Side-chain substitutions in a minibinder against a nucleotidyltransferase domain

The target is a nucleotidyltransferase domain-containing protein from Eubacteriales, modelled with this sequence: MPERIEDLLKLYRAEVENVTESKVKKVILYGSYARGDFRPDSDIDVMILVDTDRAGVSPLEKKICDVTYDFNDEHGTDIMPVVQSNTHFDYWKKADMFYRNVEKDGVVI

The starting binder is a helical miniprotein of 75 residues: NRLSPSERREEKKRRFLQRLGRKFLAQNSDIIQKFLKFSGSEELKEKAIKVMIEILQNPDEILELQSELEDILDQ

Predicted structure:
Amino acid sequence: MPERIEDLLKLYRAEVENVTESKVKKVILYGSYARGDFRPDSDIDVMILVDTDRAGVSPLEKKICDVTYDFNDEHGTDIMPVVQSNTHFDYWKKADMFYRNVEKDGVVI
Amino acid sequence: NRLSPSERREEKKRRFLQRLGRKFLAQNSDIIQKFLKFSGSEELKEKAIKVMIEILQNPDEILELQSELEDILDQ
Repeated sequence: MPERIEDLLKLYRAEVENVTESKVKKVILYGSYARGDFRPDSDIDVMILVDTDRAGVSPLEKKICDVTYDFNDEHGTDIMPVVQSNTHFDYWKKADMFYRNVEKDGVVI
Repeated sequence: NRLSPSERREEKKRRFLQRLGRKFLAQNSDIIQKFLKFSGSEELKEKAIKVMIEILQNPDEILELQSELEDILDQ
């Protein structure tokens, strides 16, 4: 992972934590940037695992989408978040093909 | 271009959200498989399709819409 992208992702994580009042459990980089086969026009794939009840999930996702758009516009990045419950990810991470790939290749930010 | 700065921002944000919705559906094969195997009424199938369309149109609500879709498909 390029040092500039790592620094940007640390800043991004801090902004996501701020708008979610620290309900984020993990931010995991996955996809081409995590594998190292990215191109200059590749999106930056992140999974954001949140720890909240069912009623709290949708408001957090809305805040994360908003802050991600603003971050991308400000920094010229193309971060594409997937928001998921931490307990749901932990339950399925050895069985679901997508979650297995995130667990296998992912880099915790 | 005849769009104002705020209108250009809203269009860019909409395109970003549409990409998120498409990415969610492409990556969530378990929900797609549940839909393909779903043996409920035609009314429930249509409702599930409408929720999937809503995800494409309102991707900042993906987790709420996913929950609604799973509730339909578990009937």

The target's site includes helical residues such as R54, E61, D66 and Y69, strand residues such as D45, M80 and P81, and the loop aspartates D43 and D78. The binder meets it mainly with helices 1 and 3. All structures here, and all verdicts on binding, are computed rather than measured. Each variant is built on the current lead, initially the starting design, and compared with it.

What happens with R9V and F16I in helix 1? The variant ranks worse. Binder R9 forms a salt bridge with target D70, and F16 rests against target T68, Y69 and M80. Lost charge or lost aromatic surface could be responsible, but the variant cannot be placed reliably on the target.

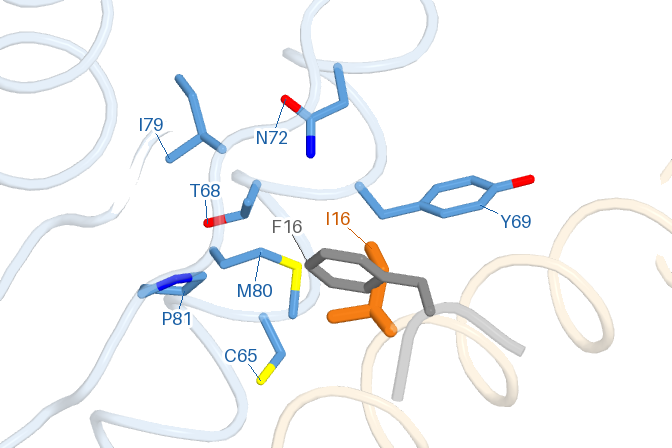
F16I is shown with the old side chain in gray, the new in orange, and target residues including T68, Y69 and M80 in blue. Here and below, any dashes link polar atoms that lie close in one sampled model; some don't hold up in repeat predictions, and the text doesn't count them.

How does K13I fare in the same helix? Computed binding goes down. The lysine pairs with target D66 and lies against Y69. No dependable structure emerges for isoleucine, though its inability to form that salt bridge is a likely cause.

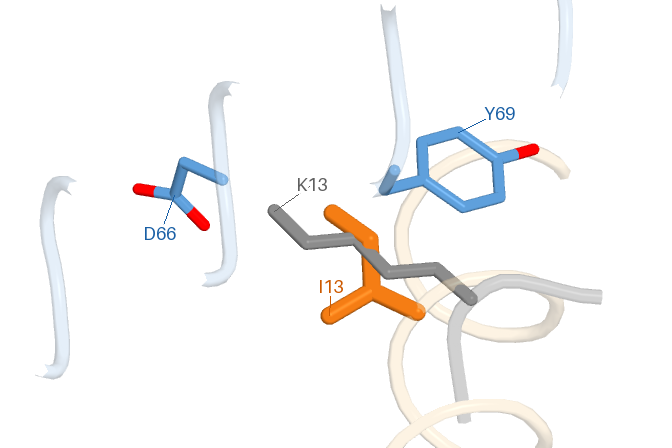
K13I is shown beside target D66 and Y69.

What if K12L accompanies K13I? The pair is computed to be unfavorable. Both lysines touch target Y69 in the current lead, while the new contacts are uncertain. Since K13I ranks worse alone, the effect of K12L remains unknown.

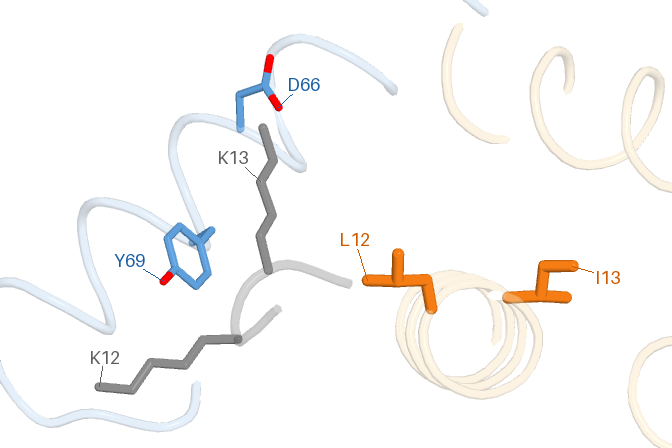
K12L and K13I are overlaid on the earlier pose near target D66 and Y69.

What follows from D60Q in a loop and L63M in helix 3? Computed binding is about unchanged, and the current lead stays. Binder D60 lies against target K62 and C65, whereas glutamine only grazes E61 and K62. Methionine keeps just V57 of leucine's target partners V57, E61 and Q84, suggesting some tolerance in this region.

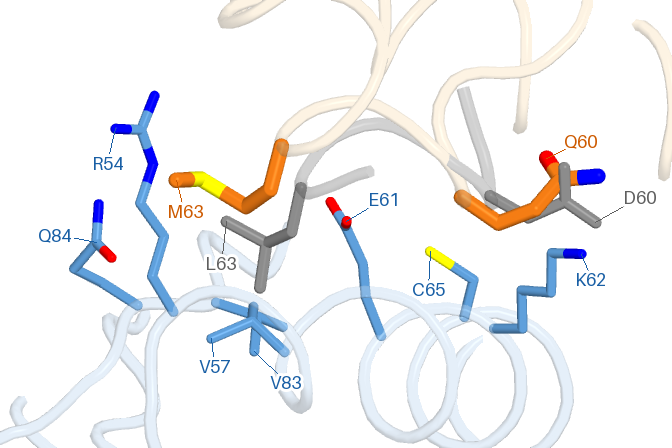
L63M and D60Q appear with target V57, E61, K62, C65 and Q84.

How does K23H in helix 1 compare? It ranks worse. The lysine bridges target D43 and D45 and leans on M80. Histidine is shorter and mostly neutral, so it probably serves this acidic pair poorly, although its placement is unresolved.

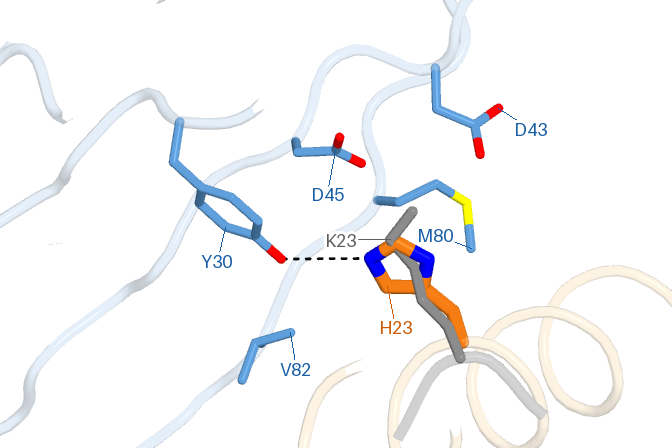
K23H is drawn near target D43, D45 and M80.

What does R9W do in helix 1? Computed binding goes down. Arginine contacts target Y69 and pairs with D70. The variant has no trustworthy bound structure, but tryptophan, like valine earlier, lacks the positive charge that appears useful here.

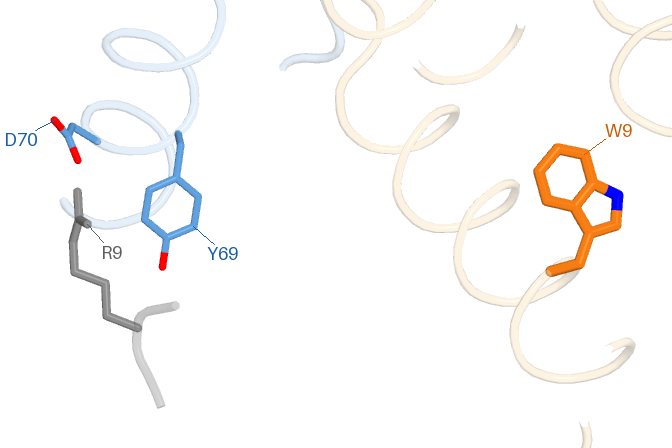
R9W is superimposed on the earlier pose beside target Y69 and D70.

What about K12Q together with K13I? This variant ranks worse. How the new residues meet target Y69 is unclear. Position 12 is polar this time, but every variant containing K13I gives up the salt bridge to target D66, a plausible common cause.

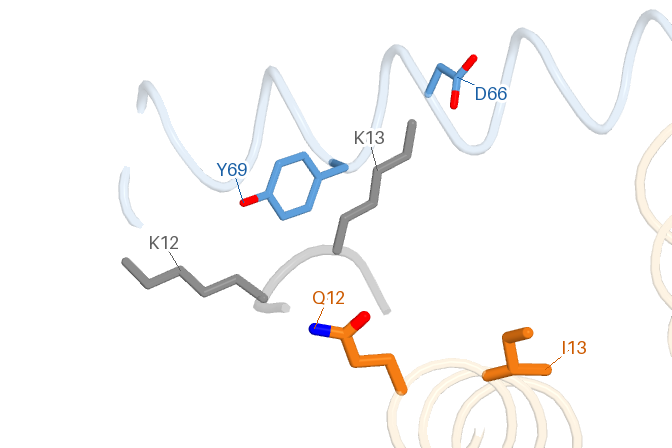
K12Q and K13I are laid onto the earlier pose with target D66 and Y69.

What is the effect of L20P in helix 1 with L63A in helix 3? It is computed to be unfavorable. Binder L20 sits on target M80 and P81, and L63 on target V57, E61 and Q84. Proline may disrupt helix 1, but with two substitutions and no reliable pose, that is only an inference.

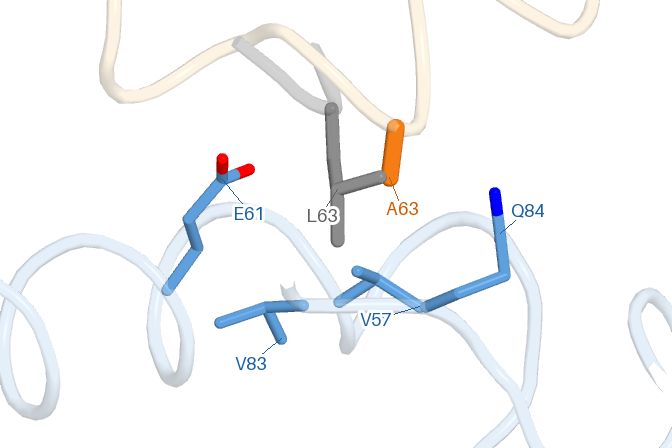
L63A is shown with target V57, E61, V83 and Q84.

How do I62V and L63V fare in helix 3? They rank about level with the current lead and are not kept. Binder position 62 goes from a backbone hydrogen bond with target E61 to a glancing touch, and V63 retains only target V57. Again, the lost contacts seem dispensable.

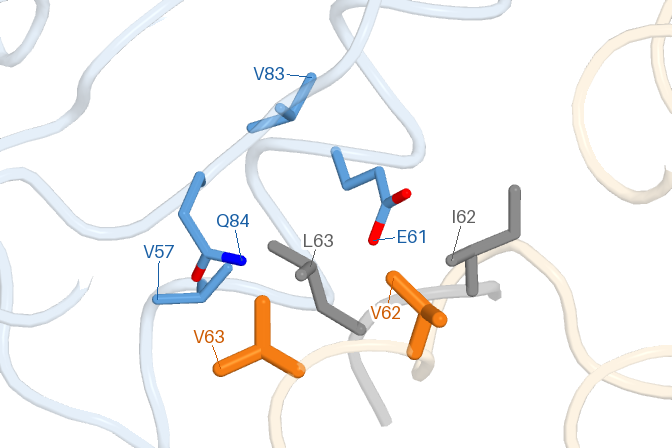
L63V and I62V appear near target V57, E61 and Q84.

What does E70Q do farther along helix 3? Computed binding goes up sharply, and this variant becomes the current lead. The glutamate has no steady partner, whereas Q70 makes a backbone hydrogen bond with target R54. Far away, binder I31 gains packing against target W92 and D96. Removing a negative charge may help the whole binder settle onto this largely acidic site.

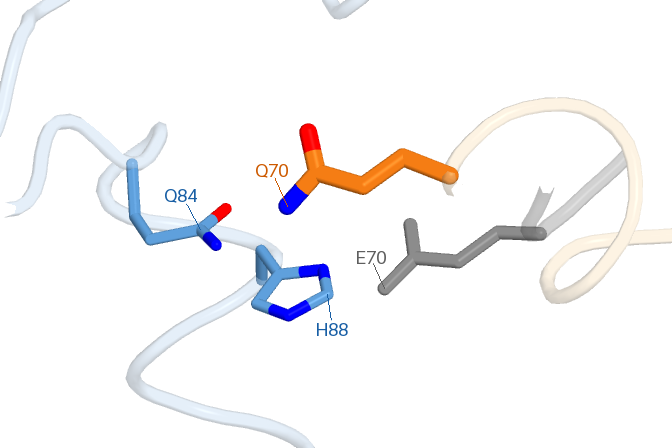
E70Q is shown near target Q84 and H88, with the old binder laid onto the new pose.

And D71W, next door? It ranks far worse. The aspartate forms a salt bridge with target R54, and the variant finds no convincing pose. Lost charge pairing, added bulk or both could explain the drop.

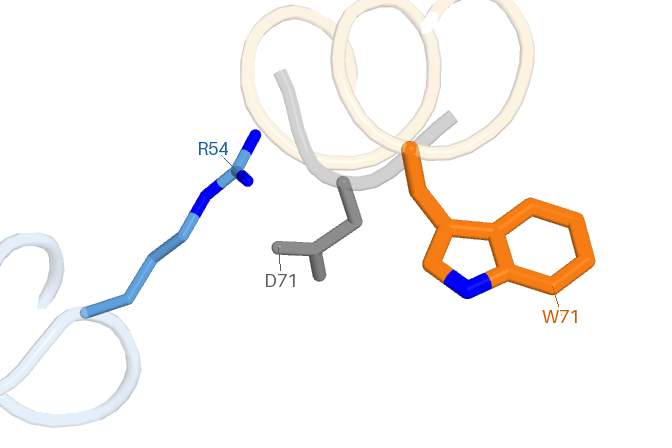
D71W is drawn beside target R54.

What comes of combining L20Q and Q70H? Computed binding goes down steeply. Binder Q20 trades leucine's packing on target M80 and P81 for a hydrogen bond to the P81 backbone. Binder H70 loses the bond to target R54 and merely brushes Q84 and H88. Either substitution could carry the cost.

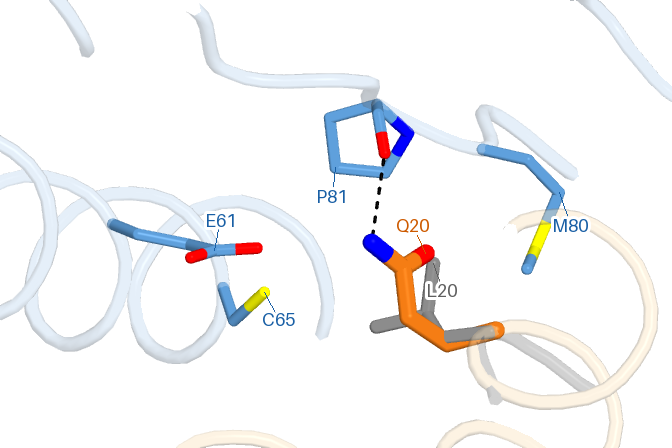
L20Q appears with target E61, C65, M80 and P81.

How does L20I fare with the loop substitution G40P? The variant ranks better, and both are carried forward. Binder I20 keeps target P81 but leaves M80, while position 40 has no steady target contact before or after. Binder K13 and L17 gain packing on target D66 and C65, respectively, and binder Q66 hydrogen-bonds to target E61. Altered helix packing or a stiffer loop might be responsible.

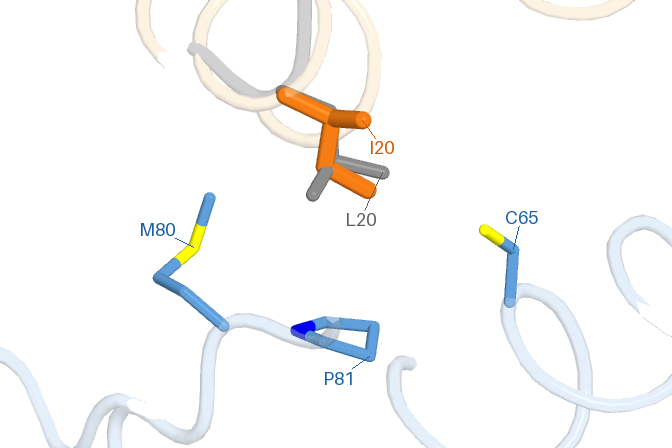
L20I is shown near target C65, M80 and P81.

What do R19Y and K23R do in helix 1? Computed binding holds about steady, so neither is adopted. Tyrosine exchanges salt bridges with target D43 and D78 for a hydrogen bond and packing with D43, still touching M80. Binder R23 preserves lysine's contacts and adds a hydrogen bond to target Y30. A loss and a gain may cancel.

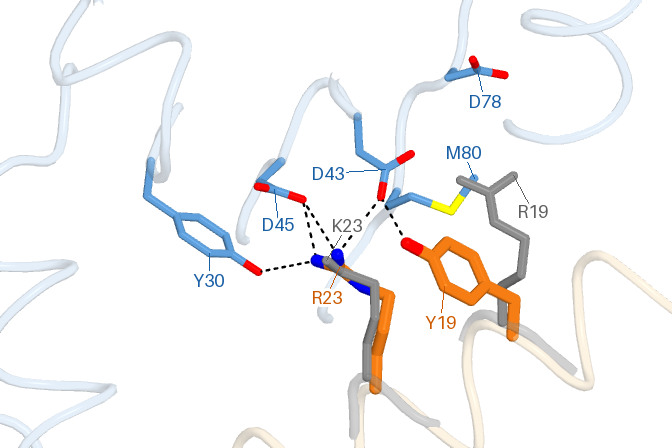
K23R and R19Y appear among target Y30, D43, D45, D78 and M80.

What results from I31R in helix 1 with L63A in helix 3? The pair is computed to be favorable and joins the current lead. Binder R31 keeps target W92 but loses packing on D96. Binder L63 by now lies against target E61, K62 and C65; alanine instead nestles against S58 and E61, with a backbone hydrogen bond to S58. Binder D74 gains a hydrogen bond to target H88, and binder D30 no longer sits close to the like-charged target D96. These gains may outweigh the hydrogen bonds lost from binder N28 to target Y99 and binder Q66 to target E61, though neither substitution can be credited alone.

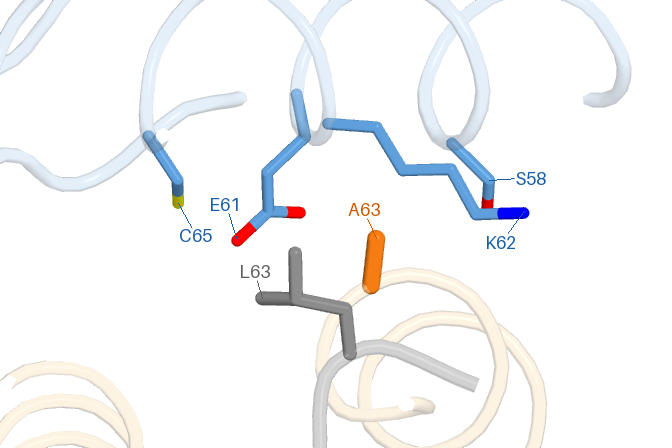
L63A is drawn with target S58, E61, K62 and C65.

How do K13H and R19S compare in helix 1? Together they rank worse. Histidine retains target Y69 but replaces the D66 salt bridge with a hydrogen bond. Serine loses the bridges to target D43 and D78 and scarcely reaches M80. New packing of binder F16 on target C65 apparently cannot offset the missing charges.

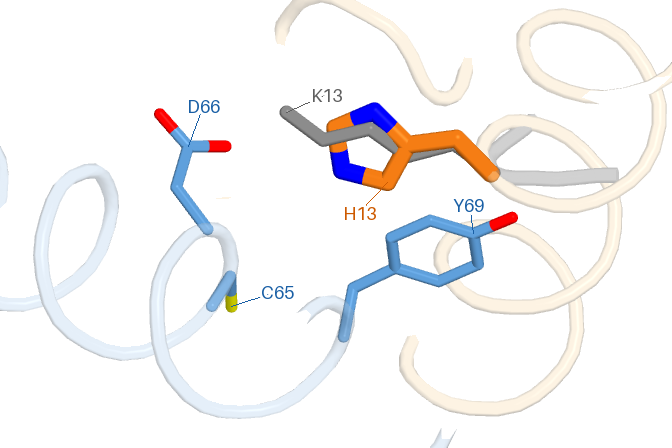
K13H is shown beside target C65, D66 and Y69.

What happens when R19Y is paired with A63H? Computed binding goes down. Tyrosine again gives up the bridges to target D43 and D78. Histidine keeps the backbone bond to target S58 and spreads over E61, K62 and C65. Contacts shift both ways elsewhere: binder F16 replaces L17 against target C65, for example, and binder E64 loses its salt bridge to target K62. Reduced charge pairing is a plausible cause, but the two substitutions are not separated.

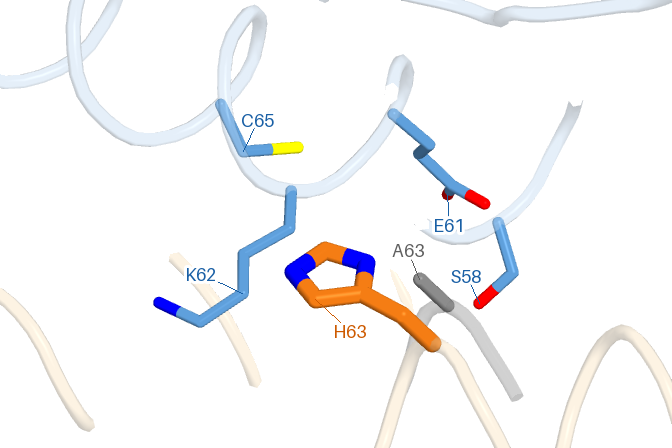
A63H appears with target S58, E61, K62 and C65.

The best design overall carries L20I, I31R, G40P, L63A and E70Q, ranks far better than the start, and has a confidently predicted interface. Its sequence is: NRLSPSERREEKKRRFLQRIGRKFLAQNSDRIQKFLKFSPSEELKEKAIKVMIEILQNPDEIAELQSELQDILDQ

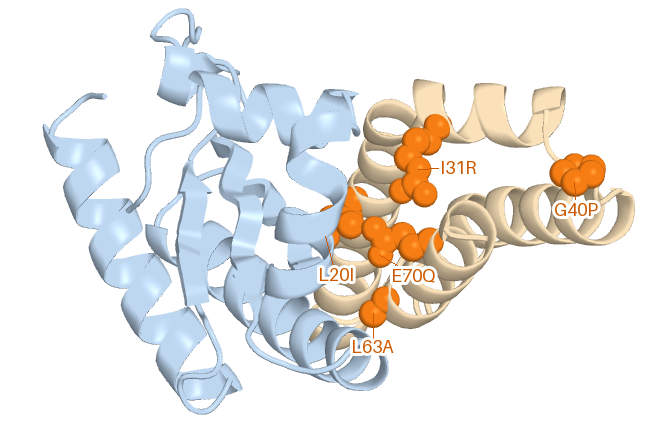
The final complex shows the target in pale blue, the binder in pale orange, and side chains that differ from the start as orange spheres.

Against this target, the predictions favor positive side chains along binder helix 1: R9 for target D70, K13 for D66, R19 for D43 and D78, and lysine or perhaps arginine at position 23 for D43 and D45. Between them, hydrophobic binder residues F16, L17 and I20 cover target C65, T68, Y69, M80 and P81, while binder Q27 and R31 reach target F98 and W92.

On helix 3, the predictions favor neutral glutamine at position 70, which hydrogen-bonds to target Q84 in the final model, and an acidic D71, joined by D74, facing target R54. Binder position 63 accepts several nonpolar side chains, with alanine in the best combination. The rankings argue against stripping helix 1 of its salt bridges or replacing D71 with a bulky neutral residue and, less certainly, against proline or a polar side chain at position 20.